Substitutions in a minibinder against a Pedobacter HEPN domain protein

The target is a HEPN domain-containing protein from Pedobacter.

Target sequence: MQAHLNQALHNENFVAECCNNYPDNYFDWKVTATFYTALHLLRAFCEKREVDPGNTHYDIANSFDPRRCNNRPITQVPNFLWRSYSQIQKYSEQARYDVFLDHEVENEIQRENFKHCLILLKGLRDYFSQQGVPCVSEDAA

Starting binder sequence: MESSEEQKEKIKELEKLAQEIIQRAKFLLDDDDDDDDYEEQLRNLVRIYLKFGRKFGFDDASVRSIIRKLKKASSDSKSADILEELLDEALSE

Folding the sequences together gives this model.
Amino acid sequence: MQAHLNQALHNENFVAECCNNYPDNYFDWKVTATFYTALHLLRAFCEKREVDPGNTHYDIANSFDPRRCNNRPITQVPNFLWRSYSQIQKYSEQARYDVFLDHEVENEIQRENFKHCLILLKGLRDYFSQQGVPCVSEDAA
Amino acid sequence: MESSEEQKEKIKELEKLAQEIIQRAKFLLDDDDDDDDYEEQLRNLVRIYLKFGRKFGFDDASVRSIIRKLKKASSDSKSADILEELLDEALSE
Repeated sequence: MQAHLNQALHNENFVAECCNNYPDNYFDWKVTATFYTALHLLRAFCEKREVDPGNTHYDIANSFDPRRCNNRPITQVPNFLWRSYSQIQKYSEQARYDVFLDHEVENEIQRENFKHCLILLKGLRDYFSQQGVPCVSEDAA
Repeated sequence: MESSEEQKEKIKELEKLAQEIIQRAKFLLDDDDDDDDYEEQLRNLVRIYLKFGRKFGFDDASVRSIIRKLKKASSDSKSADILEELLDEALSE
């Protein structure tokens, strides 16, 4: 559990430095690092619950997606957990591709994606903390 | 003078952005939460849509027409109604 919490803190420190040094750029990298923060918090939560979600994004989806409930190792979690995590994951996937031809359009969309990722991550962190995961003390607000 | 091919690419760009907003509006409807931050994100995305419609040389009527065309083609009219409502709000700003 602590190894995942340490990695989550490491990723958040990178995002903070990137925001401080490049406030209007690199939103694709900020989103990507925020996703891996969420991933490590989720894995720390799984360790707290003594559950193995597997090693791949597909395995994690099988563990948490309500539509895949037949073999889920974790069955008593709020509905927003998967919605929030999967939305952050989707934003991270979108960060890998230039969807729009206009570079300014792309940058503005990625900025909005990053802002939403931070809101979703806060919700995940608050829930995990309520569940007894000693999440990183960083207040993303 | 802008070519017909360049204008078609700009329309496709705006259509992609509008489709993205519609898909995110579905997330708001499914969540059942009245999340002010998520609604503000949708408003910001609509402002981005309007900004780039104008940057690409389209008047406000053309910007609306693109959204109405997408609404007519969409199987999820509630999400497209949200986009159209937010566009009306942004145009009144």

All structures and substitution effects described here come from computer predictions, not measurements.

Trial 1. Lys51Asn, in the binder's second helix, replaces a lysine that forms salt bridges with target Glu104 and Glu108. The variant is predicted to bind more weakly. Asn51 holds no steady contact, probably because it is too short and lacks the charge to engage this acidic pair. The starting design remains the template, the best design so far, on which each trial builds.

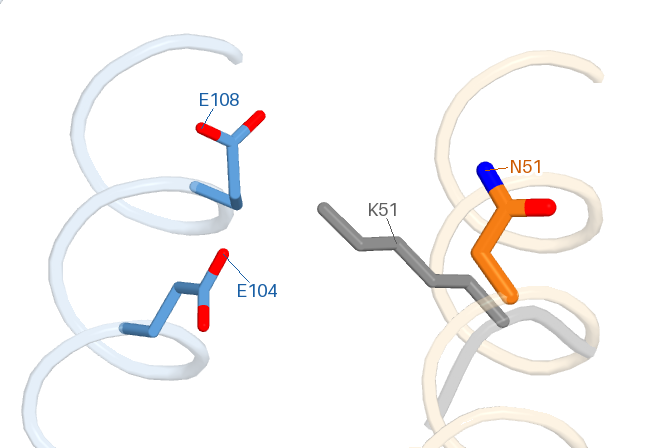
Lys51Asn beside target Glu104 and Glu108, with the old side chain gray, the new one orange and target residues blue. In every panel, a dashed line is a polar contact in that particular model; only those that persist from model to model count as bonds in the text.

Trial 2. Glu9Asp and Arg24Glu both fall in the binder's first helix. Glu9 only grazes target Leu101, while Arg24 rests on target Tyr91 and hydrogen-bonds to Asn113. The pair is expected to reduce affinity greatly and is dropped. No reliable binding arrangement emerges, so new contacts cannot be read. The charge reversal at the better-connected position 24 is the likelier cause, though it is not tested alone.

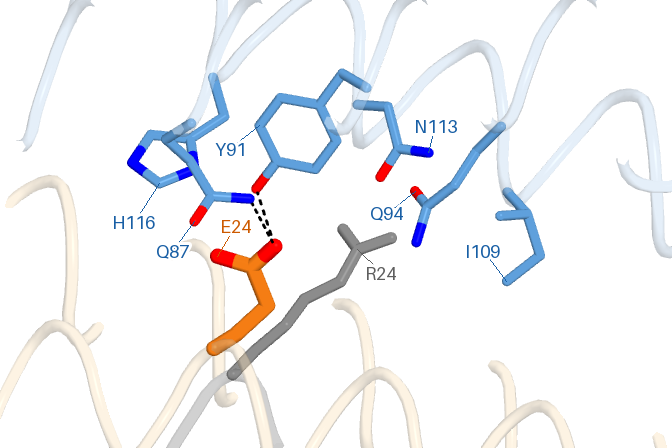
Arg24Glu with target Tyr91, Asn113 and His116.

Trial 3. Glu13Asp and Glu20Arg alter the first helix where it meets a target loop. Binder Glu13 lies against target Phe100 and Leu101 and hydrogen-bonds to the backbone of Leu101 and Asp102; binder Glu20 hydrogen-bonds to target Gln94. This design is predicted to bind more tightly and becomes the template. Asp13 keeps the same contacts. Arg20 retains the Gln94 bond, packs against Phe100, and reaches Asp98 with a salt bridge and a backbone hydrogen bond. Binder Lys16 also pairs with Asp98. Exchanging negative for positive charge beside an acidic loop plausibly helps, although the two substitutions are not separated.

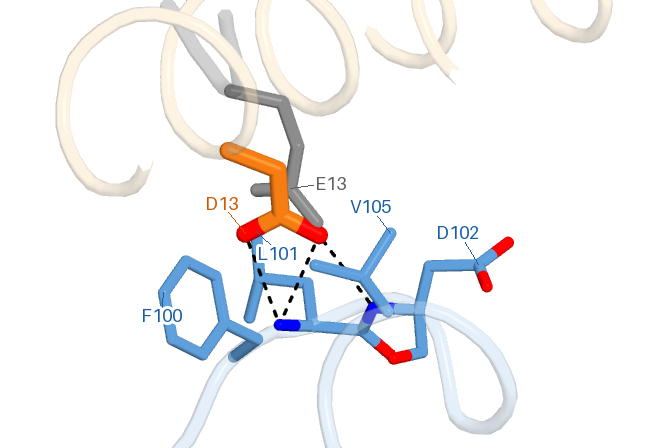
Glu13Asp with target Phe100, Leu101 and Asp102.

Trial 4. Phe27Pro and Asn44Val change one position in each binder helix. Phe27 packs against target Arg83, Gln87, His116 and Leu120, with a backbone hydrogen bond to Arg83; Asn44 is at the fringe of target Glu112 and Lys115. The result is a far poorer predicted binder, and the template stands. Val44 meets Glu112, but Pro27 hardly reaches Arg83, the binder shifts, and its Arg24 loses target Asn113 and His116. Proline probably distorts the helix as well as removing the ring.

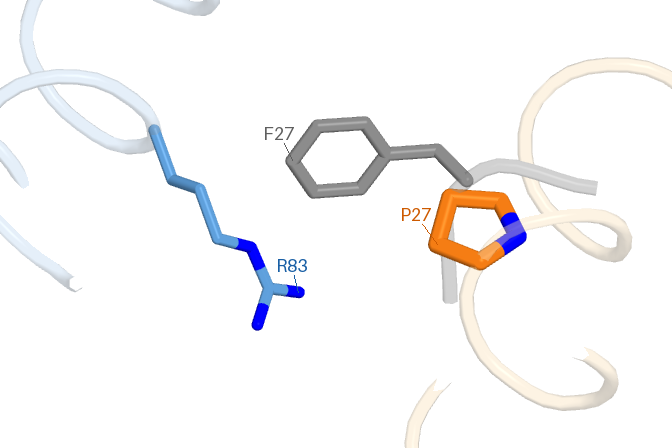
Phe27Pro near target Arg83, with the old binder overlaid on the new pose.

Trial 5. Phe52Met replaces a ring in the second helix that lies against target Glu104, Val105 and Glu108. This single substitution is predicted to strengthen binding and is carried forward. Met52 keeps Val105 and trades the two glutamates for target Phe100. A flexible nonpolar chain seems to reach this hydrophobic patch more readily than a rigid ring does.

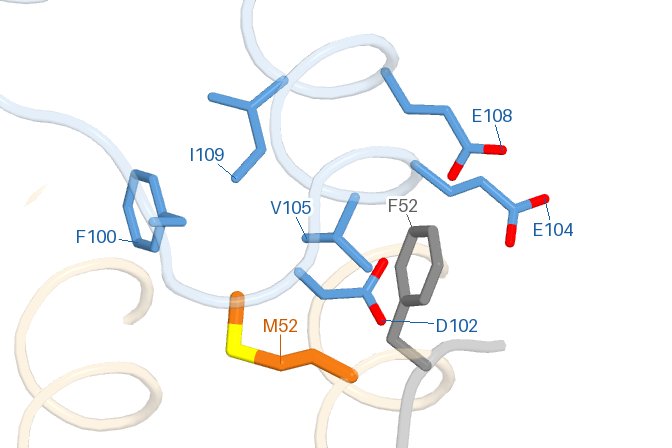
Phe52Met among target Phe100, Glu104, Val105 and Glu108.

Trial 6. Glu9Tyr changes the binder residue skirting target Leu101, and Phe27Leu shrinks the one covering target Arg83, Gln87, His116 and Leu120. Predicted binding is about the same, so neither is kept. Tyr9 remains peripheral, and Leu27 packs only against Gln87. The contacts do not explain why this loss is tolerated, but the full ring appears not to be essential.

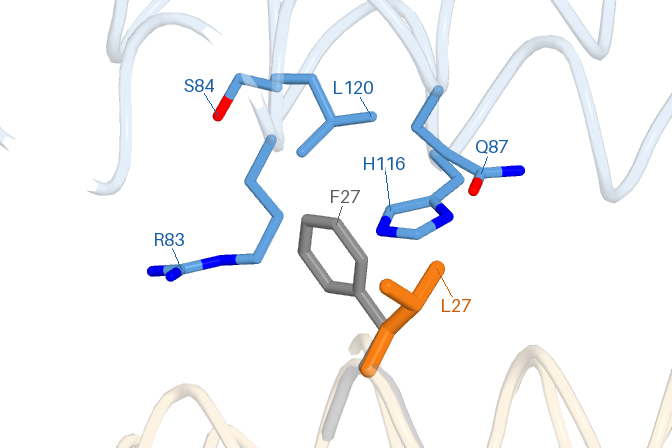
Phe27Leu with target Arg83, Gln87, His116 and Leu120.

Trial 7. Glu9Tyr, at the edge of target Leu101, is now paired with Leu17Ile, in the first helix where leucine touches target Phe100 and Ile109. Together they are predicted to diminish binding and are set aside. Ile17 keeps both partners, but binder Asp13 loses its packing on target Leu101, and binder Lys16 loses target Asp98. Since Tyr9 was tolerated in trial 6, the likelier explanation is that isoleucine's branching near the backbone unsettles the fit against the loop.

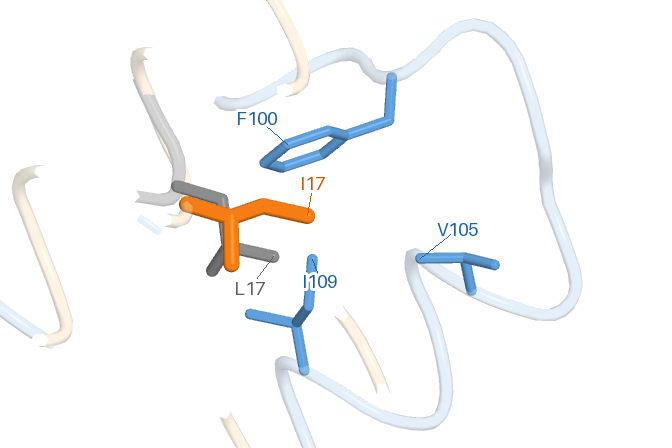
Leu17Ile with target Phe100, Val105 and Ile109.

Trial 8. Asp31Ala replaces a first-helix residue that forms a salt bridge with target Arg83, and Tyr38Asn a second-helix ring that rests on target His116 and Ile119. The combination is expected to enhance affinity and becomes the template. Both new residues only brush their former partners. Elsewhere, binder Gln23 gains a hydrogen bond to target Lys90 and binder Gln41 one to the backbone of target His116, while binder Arg20 loses its bond to target Gln94. Smaller side chains may let this end settle differently, but neither substitution can be credited alone.

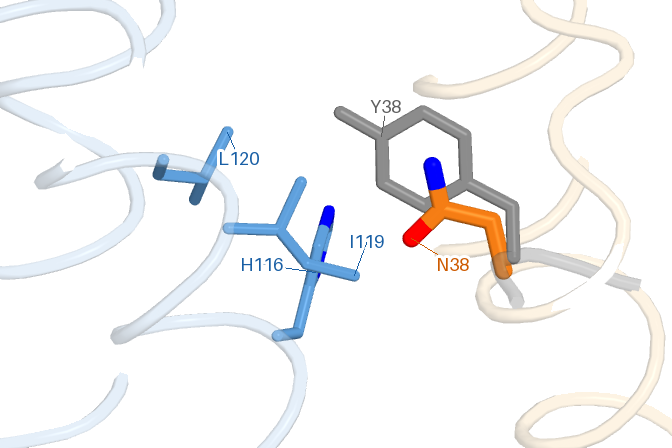
Tyr38Asn with target His116, Ile119 and Leu120.

Trial 9. Glu9Asp shortens the binder side chain near target Leu101, and Phe27Tyr adds a hydroxyl to the ring on target Arg83, Gln87, His116 and Leu120. Expected affinity is essentially unchanged, and the template stays. Asp9 remains marginal, and Tyr27 keeps all four partners, suggesting room for the hydroxyl. Tolerance of Asp9 here also points toward Arg24Glu as the problem in trial 2.

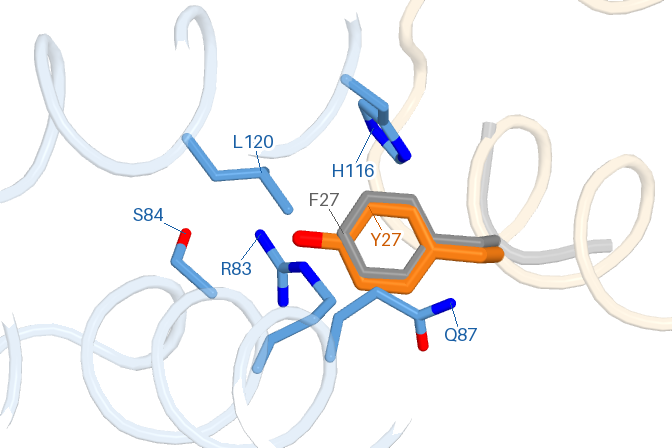
Phe27Tyr with target Arg83, Gln87, His116 and Leu120.

Trial 10. Leu28Val changes a first-helix residue in faint contact with target His116, and Leu45Tyr a second-helix residue packed against target Ile109 and Glu112. The variant is a poorer predicted binder and is not adopted. Val28 makes no lasting contact. Tyr45 keeps Glu112 but leaves Ile109 and hydrogen-bonds to target Asn113, while binder Arg24 loses its bonds to Asn113 and the Glu112 backbone. The tyrosine may be displacing the arginine at the expense of its own nonpolar packing.

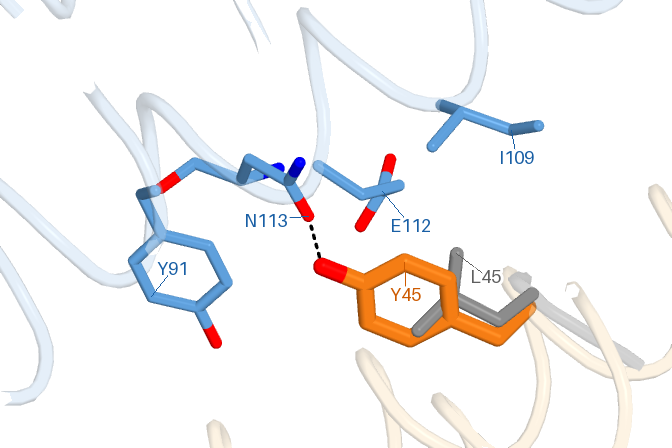
Leu45Tyr with target Tyr91, Ile109, Glu112 and Asn113.

Trial 11. Leu45Glu, made alone, puts an acid in place of the binder leucine touching target Ile109 and Glu112. It is predicted to weaken binding sharply and is discarded. Glu45 loses Ile109 and still lies against Glu112, where like charges probably repel. Both replacements at position 45 give up Ile109, which suggests that this hydrophobic contact matters.

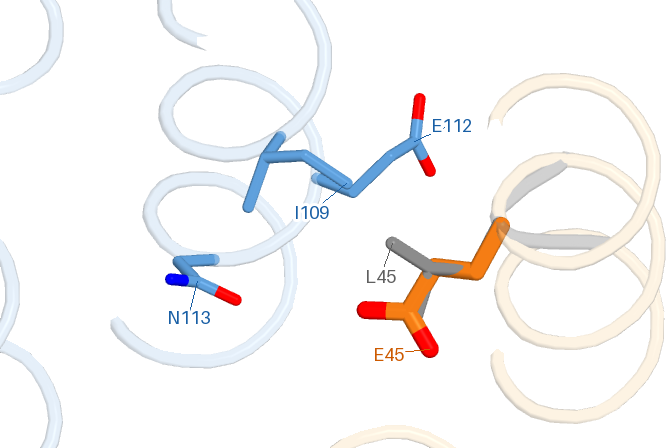
Leu45Glu with target Ile109, Glu112 and Asn113.

Trial 12. Met52Phe and Phe56Trp enlarge two residues a turn apart in the second helix. Binder Met52 touches target Phe100 and Val105, and binder Phe56 touches target Leu101. This design is predicted to bind more weakly, leaving the template in place. Phe52 returns to Glu104, Val105 and Glu108, and Trp56 moves to Asp102 and Val105. Losing these contacts with Phe100 and Leu101 is a plausible cause. The result agrees with trial 5, though the tryptophan's share is unknown.

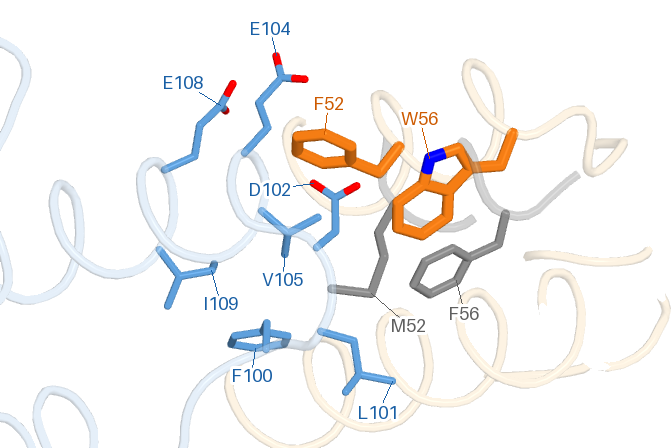
Met52Phe and Phe56Trp with target Phe100, Leu101, Asp102, Glu104, Val105 and Glu108.

Trial 13. Leu28Glu changes the binder residue just reaching target His116, and Lys55Pro replaces a second-helix lysine that forms salt bridges with target Asp102 and Glu104. The pair is predicted to diminish binding severely and is not kept. Neither new residue has a stable contact, and binder Arg24 again loses its bonds to target Glu112 and Asn113. Proline removes a complementary charge and probably disturbs the helix, although Glu28 may contribute too.

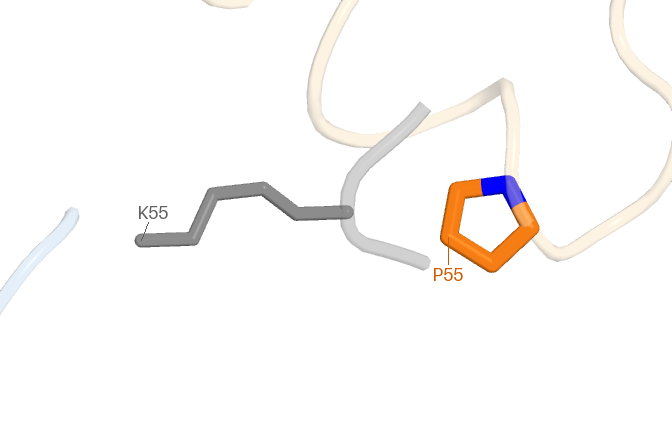
Lys55Pro, with the old binder overlaid on the new pose and no target residue near enough to draw.

Trial 14. Ile48Asn and Lys55Met both lie in the second helix. Binder Ile48 packs against target Glu108 and Ile109, while binder Lys55 pairs with target Asp102 and Glu104. The variant is expected to have much lower affinity, so the template holds. Its placement on the target is too uncertain to assign contacts. Removing a hydrophobic anchor and a positive charge together probably accounts for the loss, in unknown proportions.

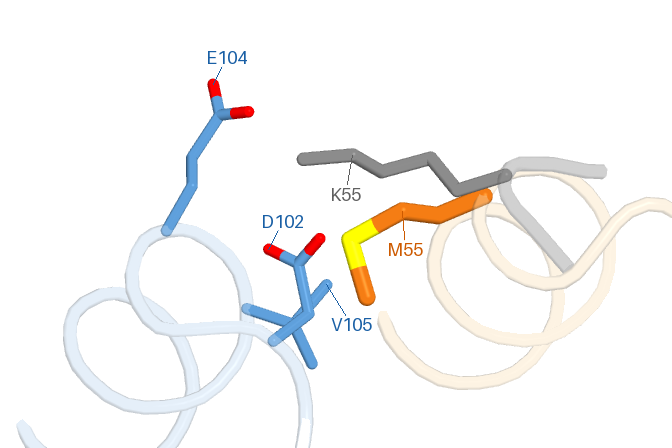
Lys55Met with target Asp102, Glu104 and Val105, with the variant overlaid on the template's pose.

Trial 15. Arg24Lys and Phe56Tyr are conservative substitutions. Binder Arg24 hydrogen-bonds to target Tyr91, Asn113 and the Glu112 backbone and rests on His116; binder Phe56 touches target Leu101. Predicted binding barely changes, and neither is adopted. Lys24 packs against and hydrogen-bonds to His116, while Tyr56 shifts to Asp102. Taken with trial 2, this suggests that a long, positive side chain matters more at position 24 than arginine's particular bonds.

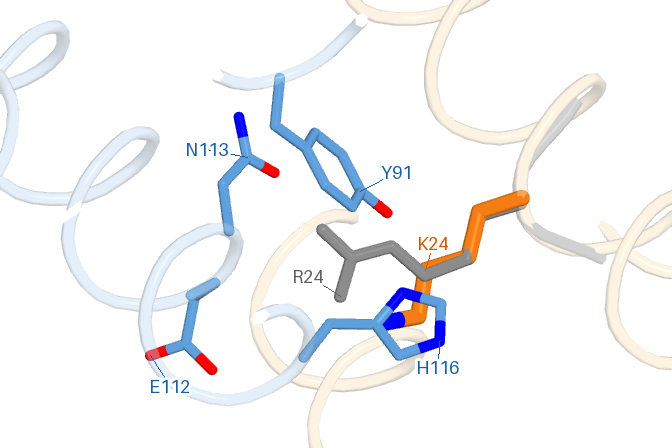
Arg24Lys with target Tyr91, Glu112, Asn113 and His116.

Trial 16. Gln23Trp and Phe27Ala move bulk one turn along the first helix. Binder Gln23 hydrogen-bonds to target Lys90, and binder Phe27 covers target Arg83, Gln87, His116 and Leu120. The exchange is expected to reduce affinity and is dropped. Trp23 lies on Gln87, Lys90 and Tyr91 without the hydrogen bond, and Ala27 scarcely meets Gln87. Leucine and tyrosine were tolerated at position 27, so alanine may be too small, though the tryptophan could also be responsible.

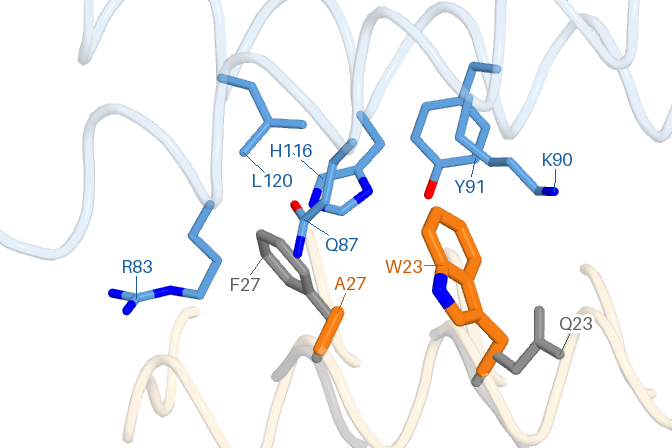
Gln23Trp and Phe27Ala with target Arg83, Gln87, Lys90, Tyr91, His116 and Leu120.

The best design overall comes from trial 8 and carries Glu13Asp, Glu20Arg, Asp31Ala, Tyr38Asn and Phe52Met. It is predicted to bind far more tightly than the starting design, with a confidently modelled interface.

Final binder sequence: MESSEEQKEKIKDLEKLAQRIIQRAKFLLDADDDDDDNEEQLRNLVRIYLKMGRKFGFDDASVRSIIRKLKKASSDSKSADILEELLDEALSE

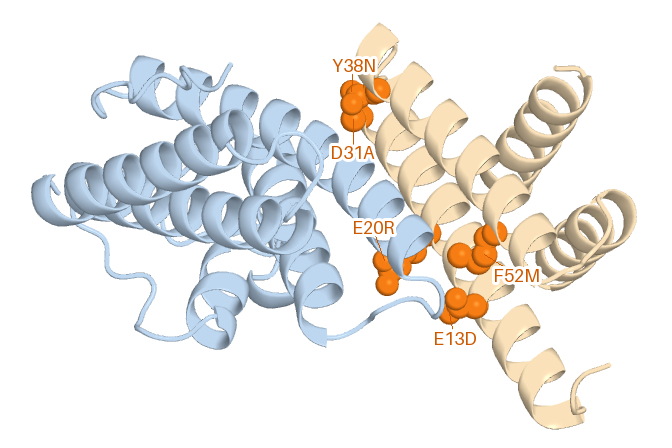
The final complex, with the target pale blue, the binder pale orange and side chains that differ from the start as orange spheres.

The predictions favor a binder that covers the target's hydrophobic patch of Phe100, Leu101, Val105 and Ile109 with well-fitted nonpolar side chains: Leu17, Leu45, Ile48, Met52 and an aromatic residue at 56. Around that patch, they favor positive charge facing the target's acids, with binder Lys16 and Arg20 at Asp98, and Lys51 and Lys55 at Asp102, Glu104 and Glu108. Binder Asp13 holds the loop backbone. Toward the other end, binder position 24 suits arginine or lysine near target His116, and position 27 a sizeable side chain such as phenylalanine, tyrosine or leucine. Position 9 is permissive, and smaller residues at 31 and 38 are favored as a pair.

The clearest things to avoid, each tested alone, are an acid at binder position 45, the loss of Lys51, and phenylalanine in place of Met52. Paired substitutions also argue, less directly, against proline in either helix, an acid at 24, isoleucine at 17, a polar residue at 48, the loss of Lys55 and alanine at 27.